Substitutions in a minibinder against a deazaflavin-dependent nitroreductase family protein

The starting design was a 71-residue minibinder that rested three helices against its target, a deazaflavin-dependent nitroreductase family protein from Mycobacteriales. All structures and binding effects described here were computed, and none was measured.

Target sequence: MTDIDPDFDKSELVADTAALDDFNRNVVAEFRANGGKVGGPFEGGTLLLLHTTGAKSGQPRLSPLAYLDVDGKILIVGSYAGAPKDPAWVHNLRANPKARIEVGTDAYDVTARELPADERDATYPKIVERAPVFAEYQAKTTRAIPLFELVRA

Starting design: GLTPEEALIEFLIYMSNLLPPKKFKELERFIERKFRERKRAGLSFTIEEALAFIEEWLPQHARRRARERNQ

Computed backbone of the complex, before any changes:
Amino acid sequence: MTDIDPDFDKSELVADTAALDDFNRNVVAEFRANGGKVGGPFEGGTLLLLHTTGAKSGQPRLSPLAYLDVDGKILIVGSYAGAPKDPAWVHNLRANPKARIEVGTDAYDVTARELPADERDATYPKIVERAPVFAEYQAKTTRAIPLFELVRA
Amino acid sequence: GLTPEEALIEFLIYMSNLLPPKKFKELERFIERKFRERKRAGLSFTIEEALAFIEEWLPQHARRRARERNQ
Repeated sequence: MTDIDPDFDKSELVADTAALDDFNRNVVAEFRANGGKVGGPFEGGTLLLLHTTGAKSGQPRLSPLAYLDVDGKILIVGSYAGAPKDPAWVHNLRANPKARIEVGTDAYDVTARELPADERDATYPKIVERAPVFAEYQAKTTRAIPLFELVRA
Repeated sequence: GLTPEEALIEFLIYMSNLLPPKKFKELERFIERKFRERKRAGLSFTIEEALAFIEEWLPQHARRRARERNQ
């Protein structure tokens, strides 16, 4: 299984997966109760809830994710802190680009468009200008870190 | 279960998807310090413990979040 979702790989993480499930559930509840705002480590950040279809299971998945607004586009970055693997939501969106997001108080369907290589390469430096840590992430891995635009359906 | 090193890595990878990059780097430094302190002391390090340490890391608003004010 190259597509690892922390909640999906339960055979190795049963007790720790339960803690992450609880944490995730609390983040989602706070997001929804406060118009898309979550306190604590998320304060001042930009968060959305991403509804995908599991690539392998076909089951609904709900993931809070940080996003970037670049020239009016909502971008999500599959950096995974420079790990050599893509996050599970990347594989989910590649298998089924139809998704739904919750952002602020809005909820709507999107199509997740993976940026083609030339556009990704042109865009990634803009992301690095805003947050230089993304250069560190790219340097840690040989994979081209994927970028997805979430386009309102 | 996970070894302490595995728990650290999995926790940080998970949090990297959720936090803005600057906040993630701050958490990473804090959690790695906690990991080293606990390892030196011969204590455990699990994902559940890492999540609990977030409360220590947060600025002066940790108590308000834990009490779920306005939730």

The binder's first helix lay against target Leu20, Phe23, Asn24, Tyr80 and Ala81, and formed a backbone hydrogen bond with target Ala66. The following loop met target Pro41 and Phe42, while the second helix reached target Val133, Glu136 and Tyr137. The third helix extended from target Asp16 and Ala19 across to Pro41. Each step made one substitution in the working design, meaning the best-ranked variant up to that point, and was compared with it.

Step 1. N17Q lengthened binder Asn17, in the first helix, which touched target Tyr80 and made the backbone hydrogen bond with Ala66. The substitution was predicted to boost binding and was carried forward. In a shifted pose, Gln17 kept both interactions, reached target Leu65 and hydrogen-bonded to Trp89. The extra methylene probably brought the amide within range of a partner that asparagine could not reach.

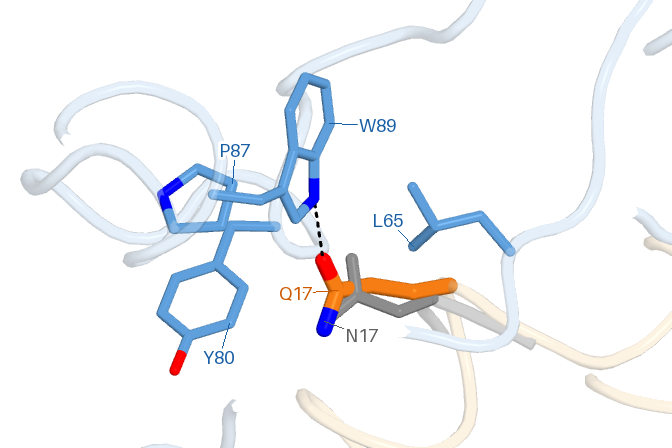
N17Q beside target Leu65, Tyr80 and Trp89, with the old side chain in gray, the new one in orange and target residues in blue. Each close-up shows one of several predicted models, with close polar atoms joined by dashes; the discussion ignores those that don't recur across predictions.

Step 2. Y14S removed the ring of binder Tyr14, a first-helix residue that lay against target Leu20 and hydrogen-bonded to Asn24. This was predicted to diminish binding greatly, and tyrosine stayed. The variant could not be placed on the target with confidence, so its contacts were unknown. Serine may have been too short to reach either partner.

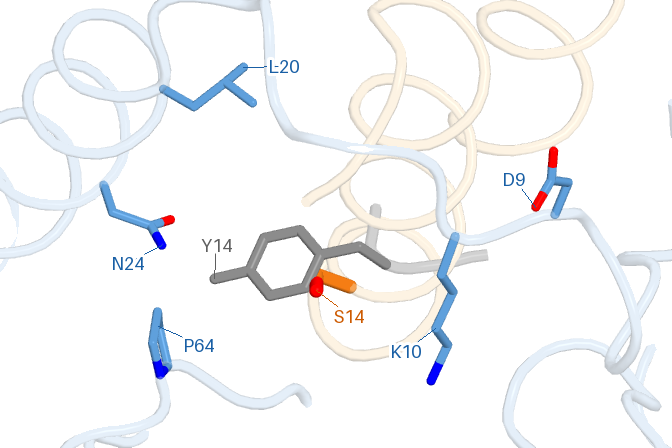
Y14S, with target Leu20, Asn24 and Pro64.

Step 3. F24V put a small branched side chain in place of binder Phe24, in the second helix, which only grazed target Tyr137. Predicted binding was about the same, and the working design kept phenylalanine. Val24 was similarly marginal against Tyr137, while a shift in pose exchanged some third-helix contacts for others. The ring apparently contributed little in this version of the complex.

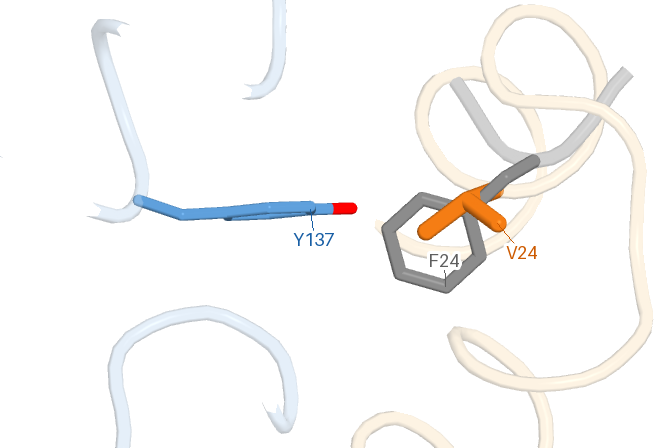
F24V, with target Tyr137.

Step 4. P59R replaced binder Pro59, a third-helix residue with no persistent target contact. The substitution was predicted to leave binding essentially unchanged and was not retained. Arg59 found no lasting partner either, and the pose shifted with both gains and losses elsewhere. Removing a proline can stabilize a helix, but no benefit was evident here.

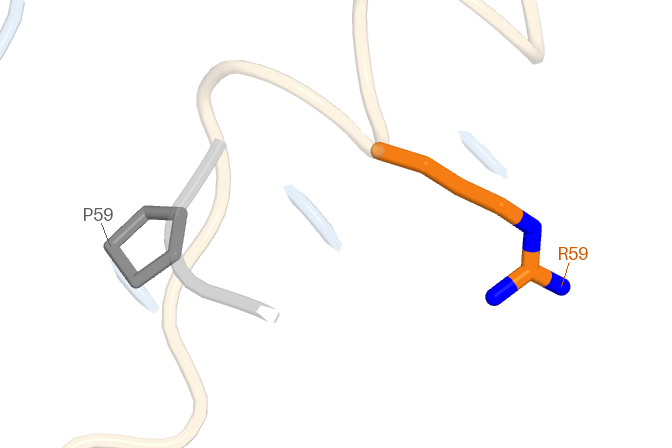
P59R, with the old binder laid onto the new pose and no target residue near enough to be drawn.

Step 5. S16E introduced a longer, acidic side chain at binder Ser16, in the first helix, which lightly brushed target Tyr80, Ala81 and Tyr137. Computed binding hardly moved, so serine remained. Glu16 hydrogen-bonded to target Ser79 and the backbone of Tyr80 and Ala81, and pressed against Ala81 and Tyr137. The pose shifted, however, and binder Leu51 left target Ala19 and Phe23. That loss, or the cost of stripping water from a carboxylate, may have offset the new bonds.

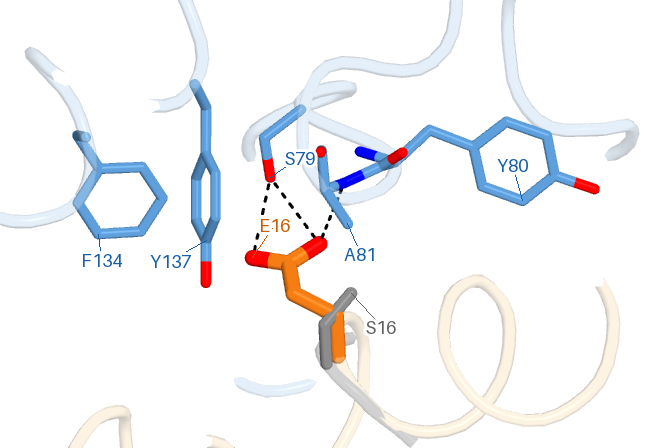
S16E, with target Ser79, Tyr80, Ala81 and Tyr137.

Step 6. I13G removed the side chain of binder Ile13, in the first helix, which rested on target Tyr80. It was predicted to boost binding greatly and entered the working design. Gly13 itself only skimmed target Tyr80 and Ala81. As the pose shifted, binder Glu10 gave up target Leu13 but gained a hydrogen bond to Tyr80 and a salt bridge with Lys85, and binder Ile9 met target Ala83. Isoleucine had probably acted as a wedge, keeping the helix from settling against this target loop.

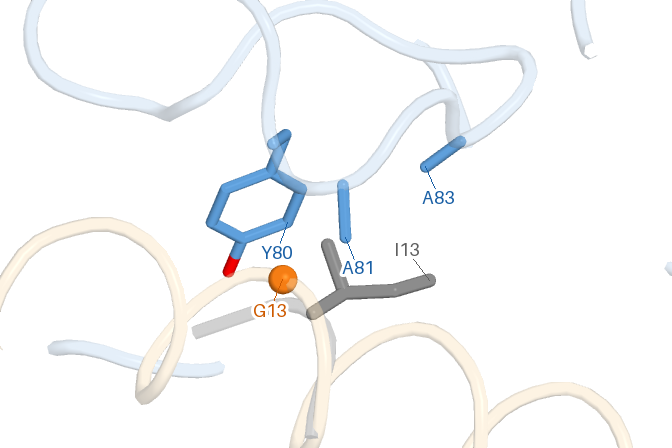
I13G, with target Tyr80, Ala81 and Ala83.

Step 7. K23V exchanged binder Lys23, a second-helix residue in contact with target Pro41, for valine. The exchange was predicted to boost binding and was kept alongside N17Q+I13G. Val23 still touched Pro41, and a compact nonpolar group may have suited the proline ring better than a flexible, charged one. Elsewhere, binder Glu10 gained a hydrogen bond to target Ser11 and recovered Leu13, while binder Ile9 lost target Ala83.

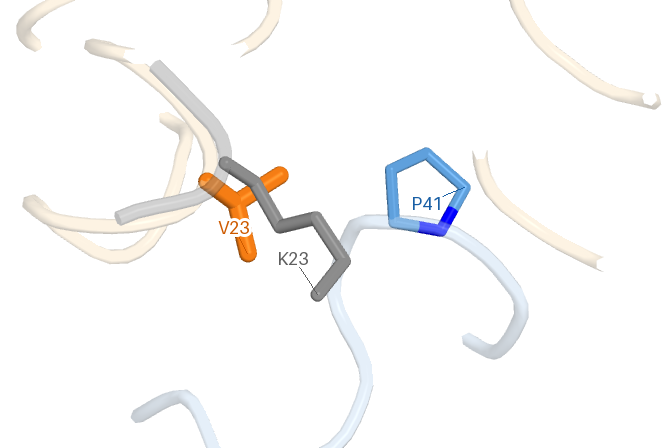
K23V, with target Pro41.

Step 8. G13M placed a long, flexible side chain at binder Gly13, which had only glancing contact with target Tyr80 and Ala81. Methionine was predicted to diminish binding sharply, and glycine was retained. Met13 lay against target Tyr80 and Ala83, but binder Glu10 lost its hydrogen bonds to target Ser11 and Tyr80, and binder Phe24 lost target Tyr137. Bulk here seemed to gain local contact at the expense of the surrounding interface.

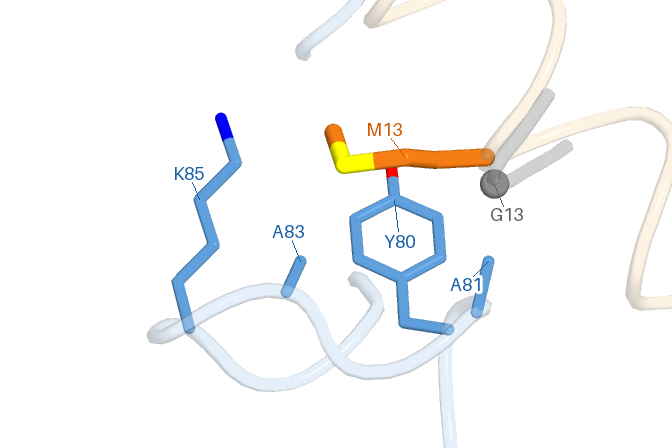
G13M, with target Tyr80, Ala81, Ala83 and Lys85.

Step 9. Y14W enlarged the ring of binder Tyr14, which now touched target Leu20 and Asn24 and hydrogen-bonded to the latter. The substitution was predicted to diminish binding and was set aside. Trp14 touched the same residues without making the hydrogen bond. The larger indole may have fitted the space poorly, with nothing to compensate for the missing bond.

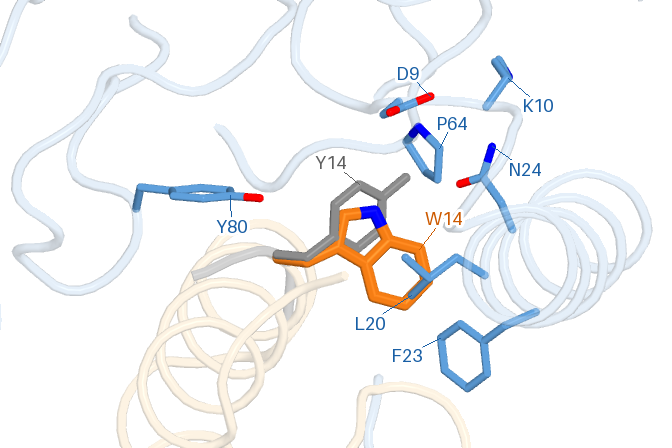
Y14W, with target Leu20, Phe23, Asn24 and Tyr80.

Step 10. Y14N put a small amide where binder Tyr14 met target Leu20 and Asn24. No clear change in binding was predicted, and tyrosine stayed. Asn14 preserved the Leu20 contact and the hydrogen bond to Asn24, while contacts elsewhere were both gained and lost. An aromatic ring thus appeared dispensable when these partners could still be reached.

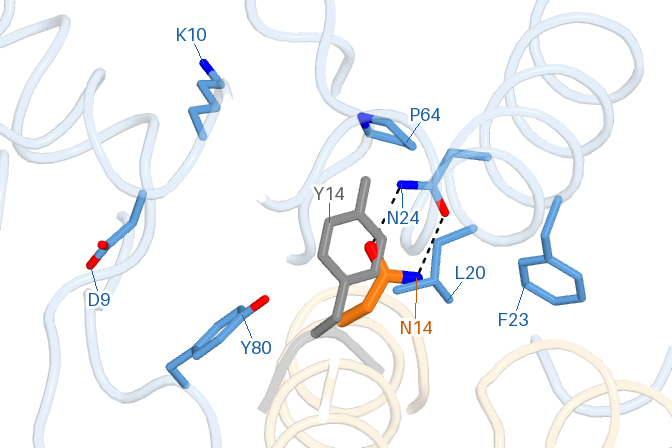
Y14N, with target Leu20, Phe23, Asn24 and Pro64.

Step 11. Y14L replaced binder Tyr14, the neighbor of target Leu20 and hydrogen-bond partner of Asn24, with a purely aliphatic residue. Predicted binding held level, leaving the working design as it was. Leu14 lacked the hydrogen bond but nestled against target Leu20 and Tyr80. Nonpolar contact could apparently stand in for the polar interaction.

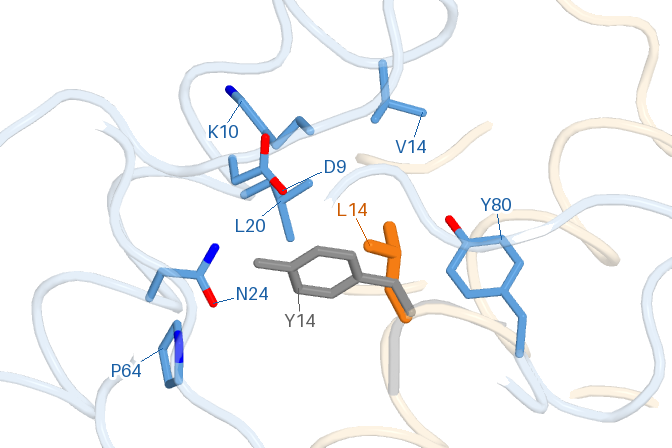
Y14L, with target Val14, Leu20, Asn24 and Tyr80.

Step 12. L58A shortened binder Leu58, a third-helix residue that leaned on target Pro41. The truncation was predicted to diminish binding, so leucine was kept. Ala58 scarcely reached Pro41, and binder Glu10 and Ile47 both lost contact with target Val14. Leucine's length probably helped cover the proline and steady the binder across the site.

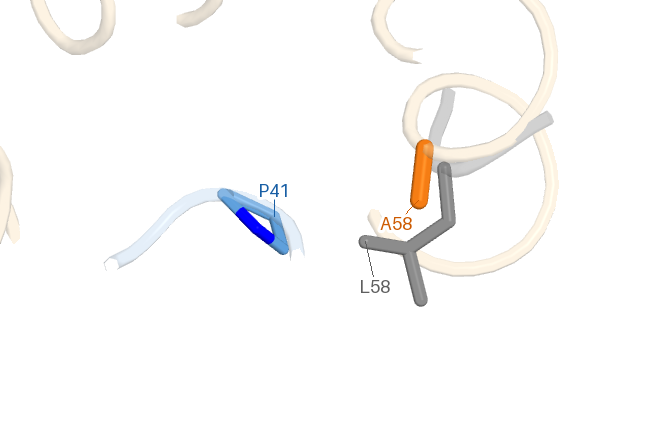
L58A, with target Pro41.

Step 13. Y14Q put a flexible amide at binder Tyr14, whose partners were target Leu20 and Asn24. The variant was predicted to bind about as well as the working design and was not adopted. Gln14 touched target Leu20 and Tyr80, and hydrogen-bonded to Tyr80 instead of Asn24. One polar partner seemed to serve about as well as the other.

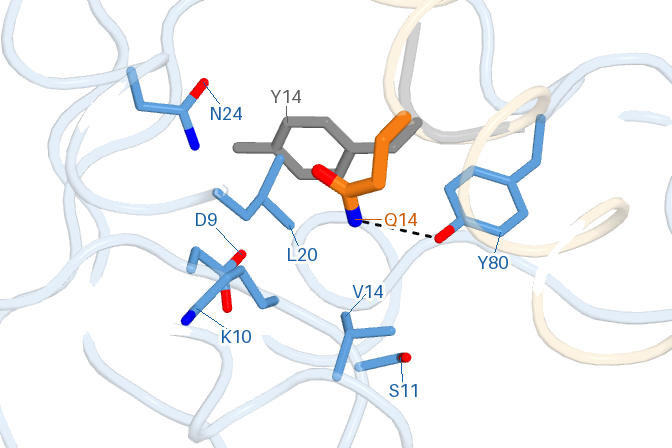
Y14Q, with target Ser11, Leu20, Asn24 and Tyr80.

Step 14. Y14I introduced a beta-branched residue where binder Tyr14 contacted target Leu20 and Asn24. The predicted effect was neutral, and tyrosine again remained. Like leucine, Ile14 sat against target Leu20 and Tyr80 without a hydrogen bond. This suggested that reaching Leu20 without excess bulk mattered more than polarity.

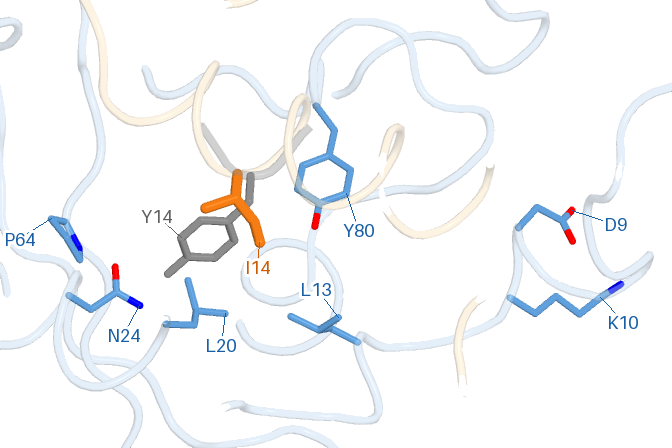
Y14I, with target Leu13, Leu20, Asn24 and Tyr80.

Step 15. G13I restored the starting residue at binder Gly13, which lay just within reach of target Tyr80 and Ala81. The reversion was predicted to diminish binding greatly and was discarded. Ile13 regained its contact with Tyr80, but binder Glu10 lost its hydrogen bond to that residue, and binder Phe24 parted from target Ala81 and Tyr137. Together with steps 6 and 8, this supported the inference that the helix needed clearance here.

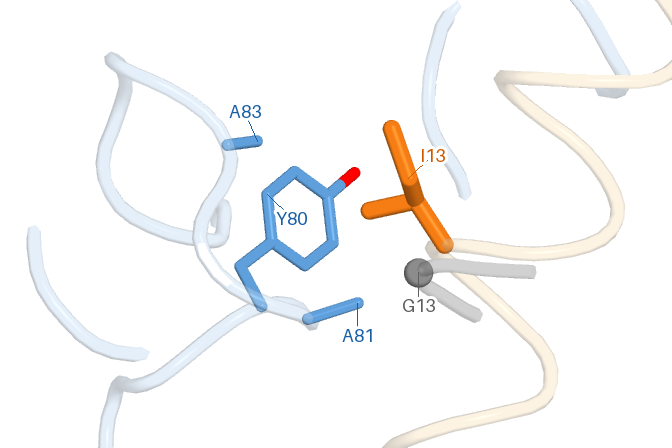
G13I, with target Tyr80, Ala81 and Ala83.

Step 16. F24L replaced the ring of binder Phe24, which by now rested against target Ala81 and Tyr137. Leucine was predicted to diminish binding, and phenylalanine stayed. Leu24 held Tyr137 but not Ala81, and binder Glu28 traded a salt bridge with target Lys140 for a hydrogen bond to Tyr137. Valine had been tolerated in step 3, when the ring was hardly engaged, so the position probably mattered only once it bridged both target residues.

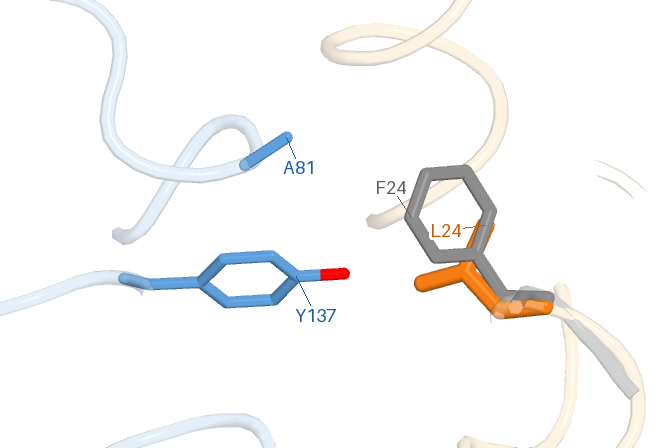
F24L, with target Ala81 and Tyr137.

Step 17. K25F put an aromatic ring at binder Lys25, in the second helix, which lay along target Val133 and formed a salt bridge with Glu136. This was predicted to diminish binding and was not carried forward. Phe25 made only faint contact with Glu136 and lost Val133. Lysine probably suited the site because it offered both a nonpolar stem for the valine and a positive tip for the glutamate.

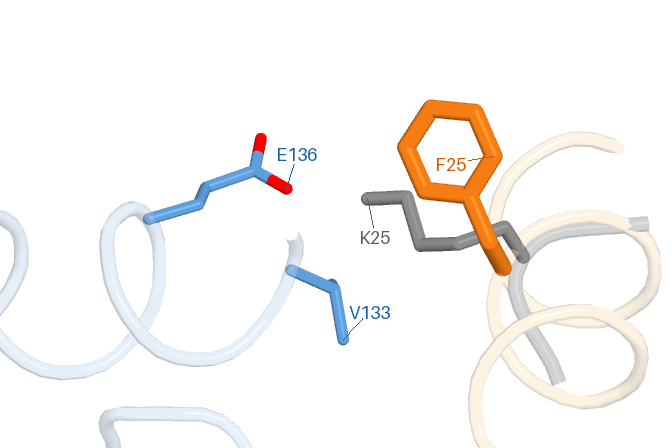
K25F, with target Val133 and Glu136.

The best design overall was N17Q+I13G+K23V. Together, these substitutions were predicted to boost binding greatly over the starting design, and the interface was modelled with confidence.

Final design: GLTPEEALIEFLGYMSQLLPPKVFKELERFIERKFRERKRAGLSFTIEEALAFIEEWLPQHARRRARERNQ

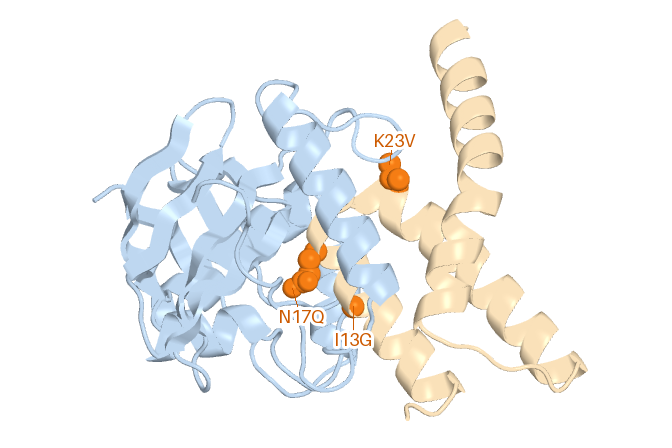
The whole final complex, with the target in pale blue, the binder in pale orange and the side chains that differ from the start as orange spheres.

The predictions favored a first helix seated closely against the target loop around Tyr80. Glycine at binder position 13 appeared to allow this, letting binder Glu10 engage target Tyr80 and Lys85, whereas isoleucine and methionine carried large penalties. Glutamine was preferred to asparagine at binder position 17, where it reached target Leu65 and Trp89 and kept the backbone bond to Ala66. Binder position 14 accepted tyrosine, asparagine, glutamine, leucine or isoleucine, all of which touched target Leu20. The extremes of size tried there, serine and tryptophan, were the residues to avoid.

Beyond that helix, the predictions favored nonpolar cover for target Pro41, with valine rather than lysine at binder position 23 and leucine rather than alanine at 58. They also favored phenylalanine at binder position 24, spanning target Ala81 and Tyr137, and lysine at 25, paired with target Glu136. Shrinking that ring once it was engaged, or exchanging that lysine for phenylalanine, was disfavored. Added contacts alone, as with glutamate at binder position 16 or methionine at 13, did not raise predicted binding when others were lost in return.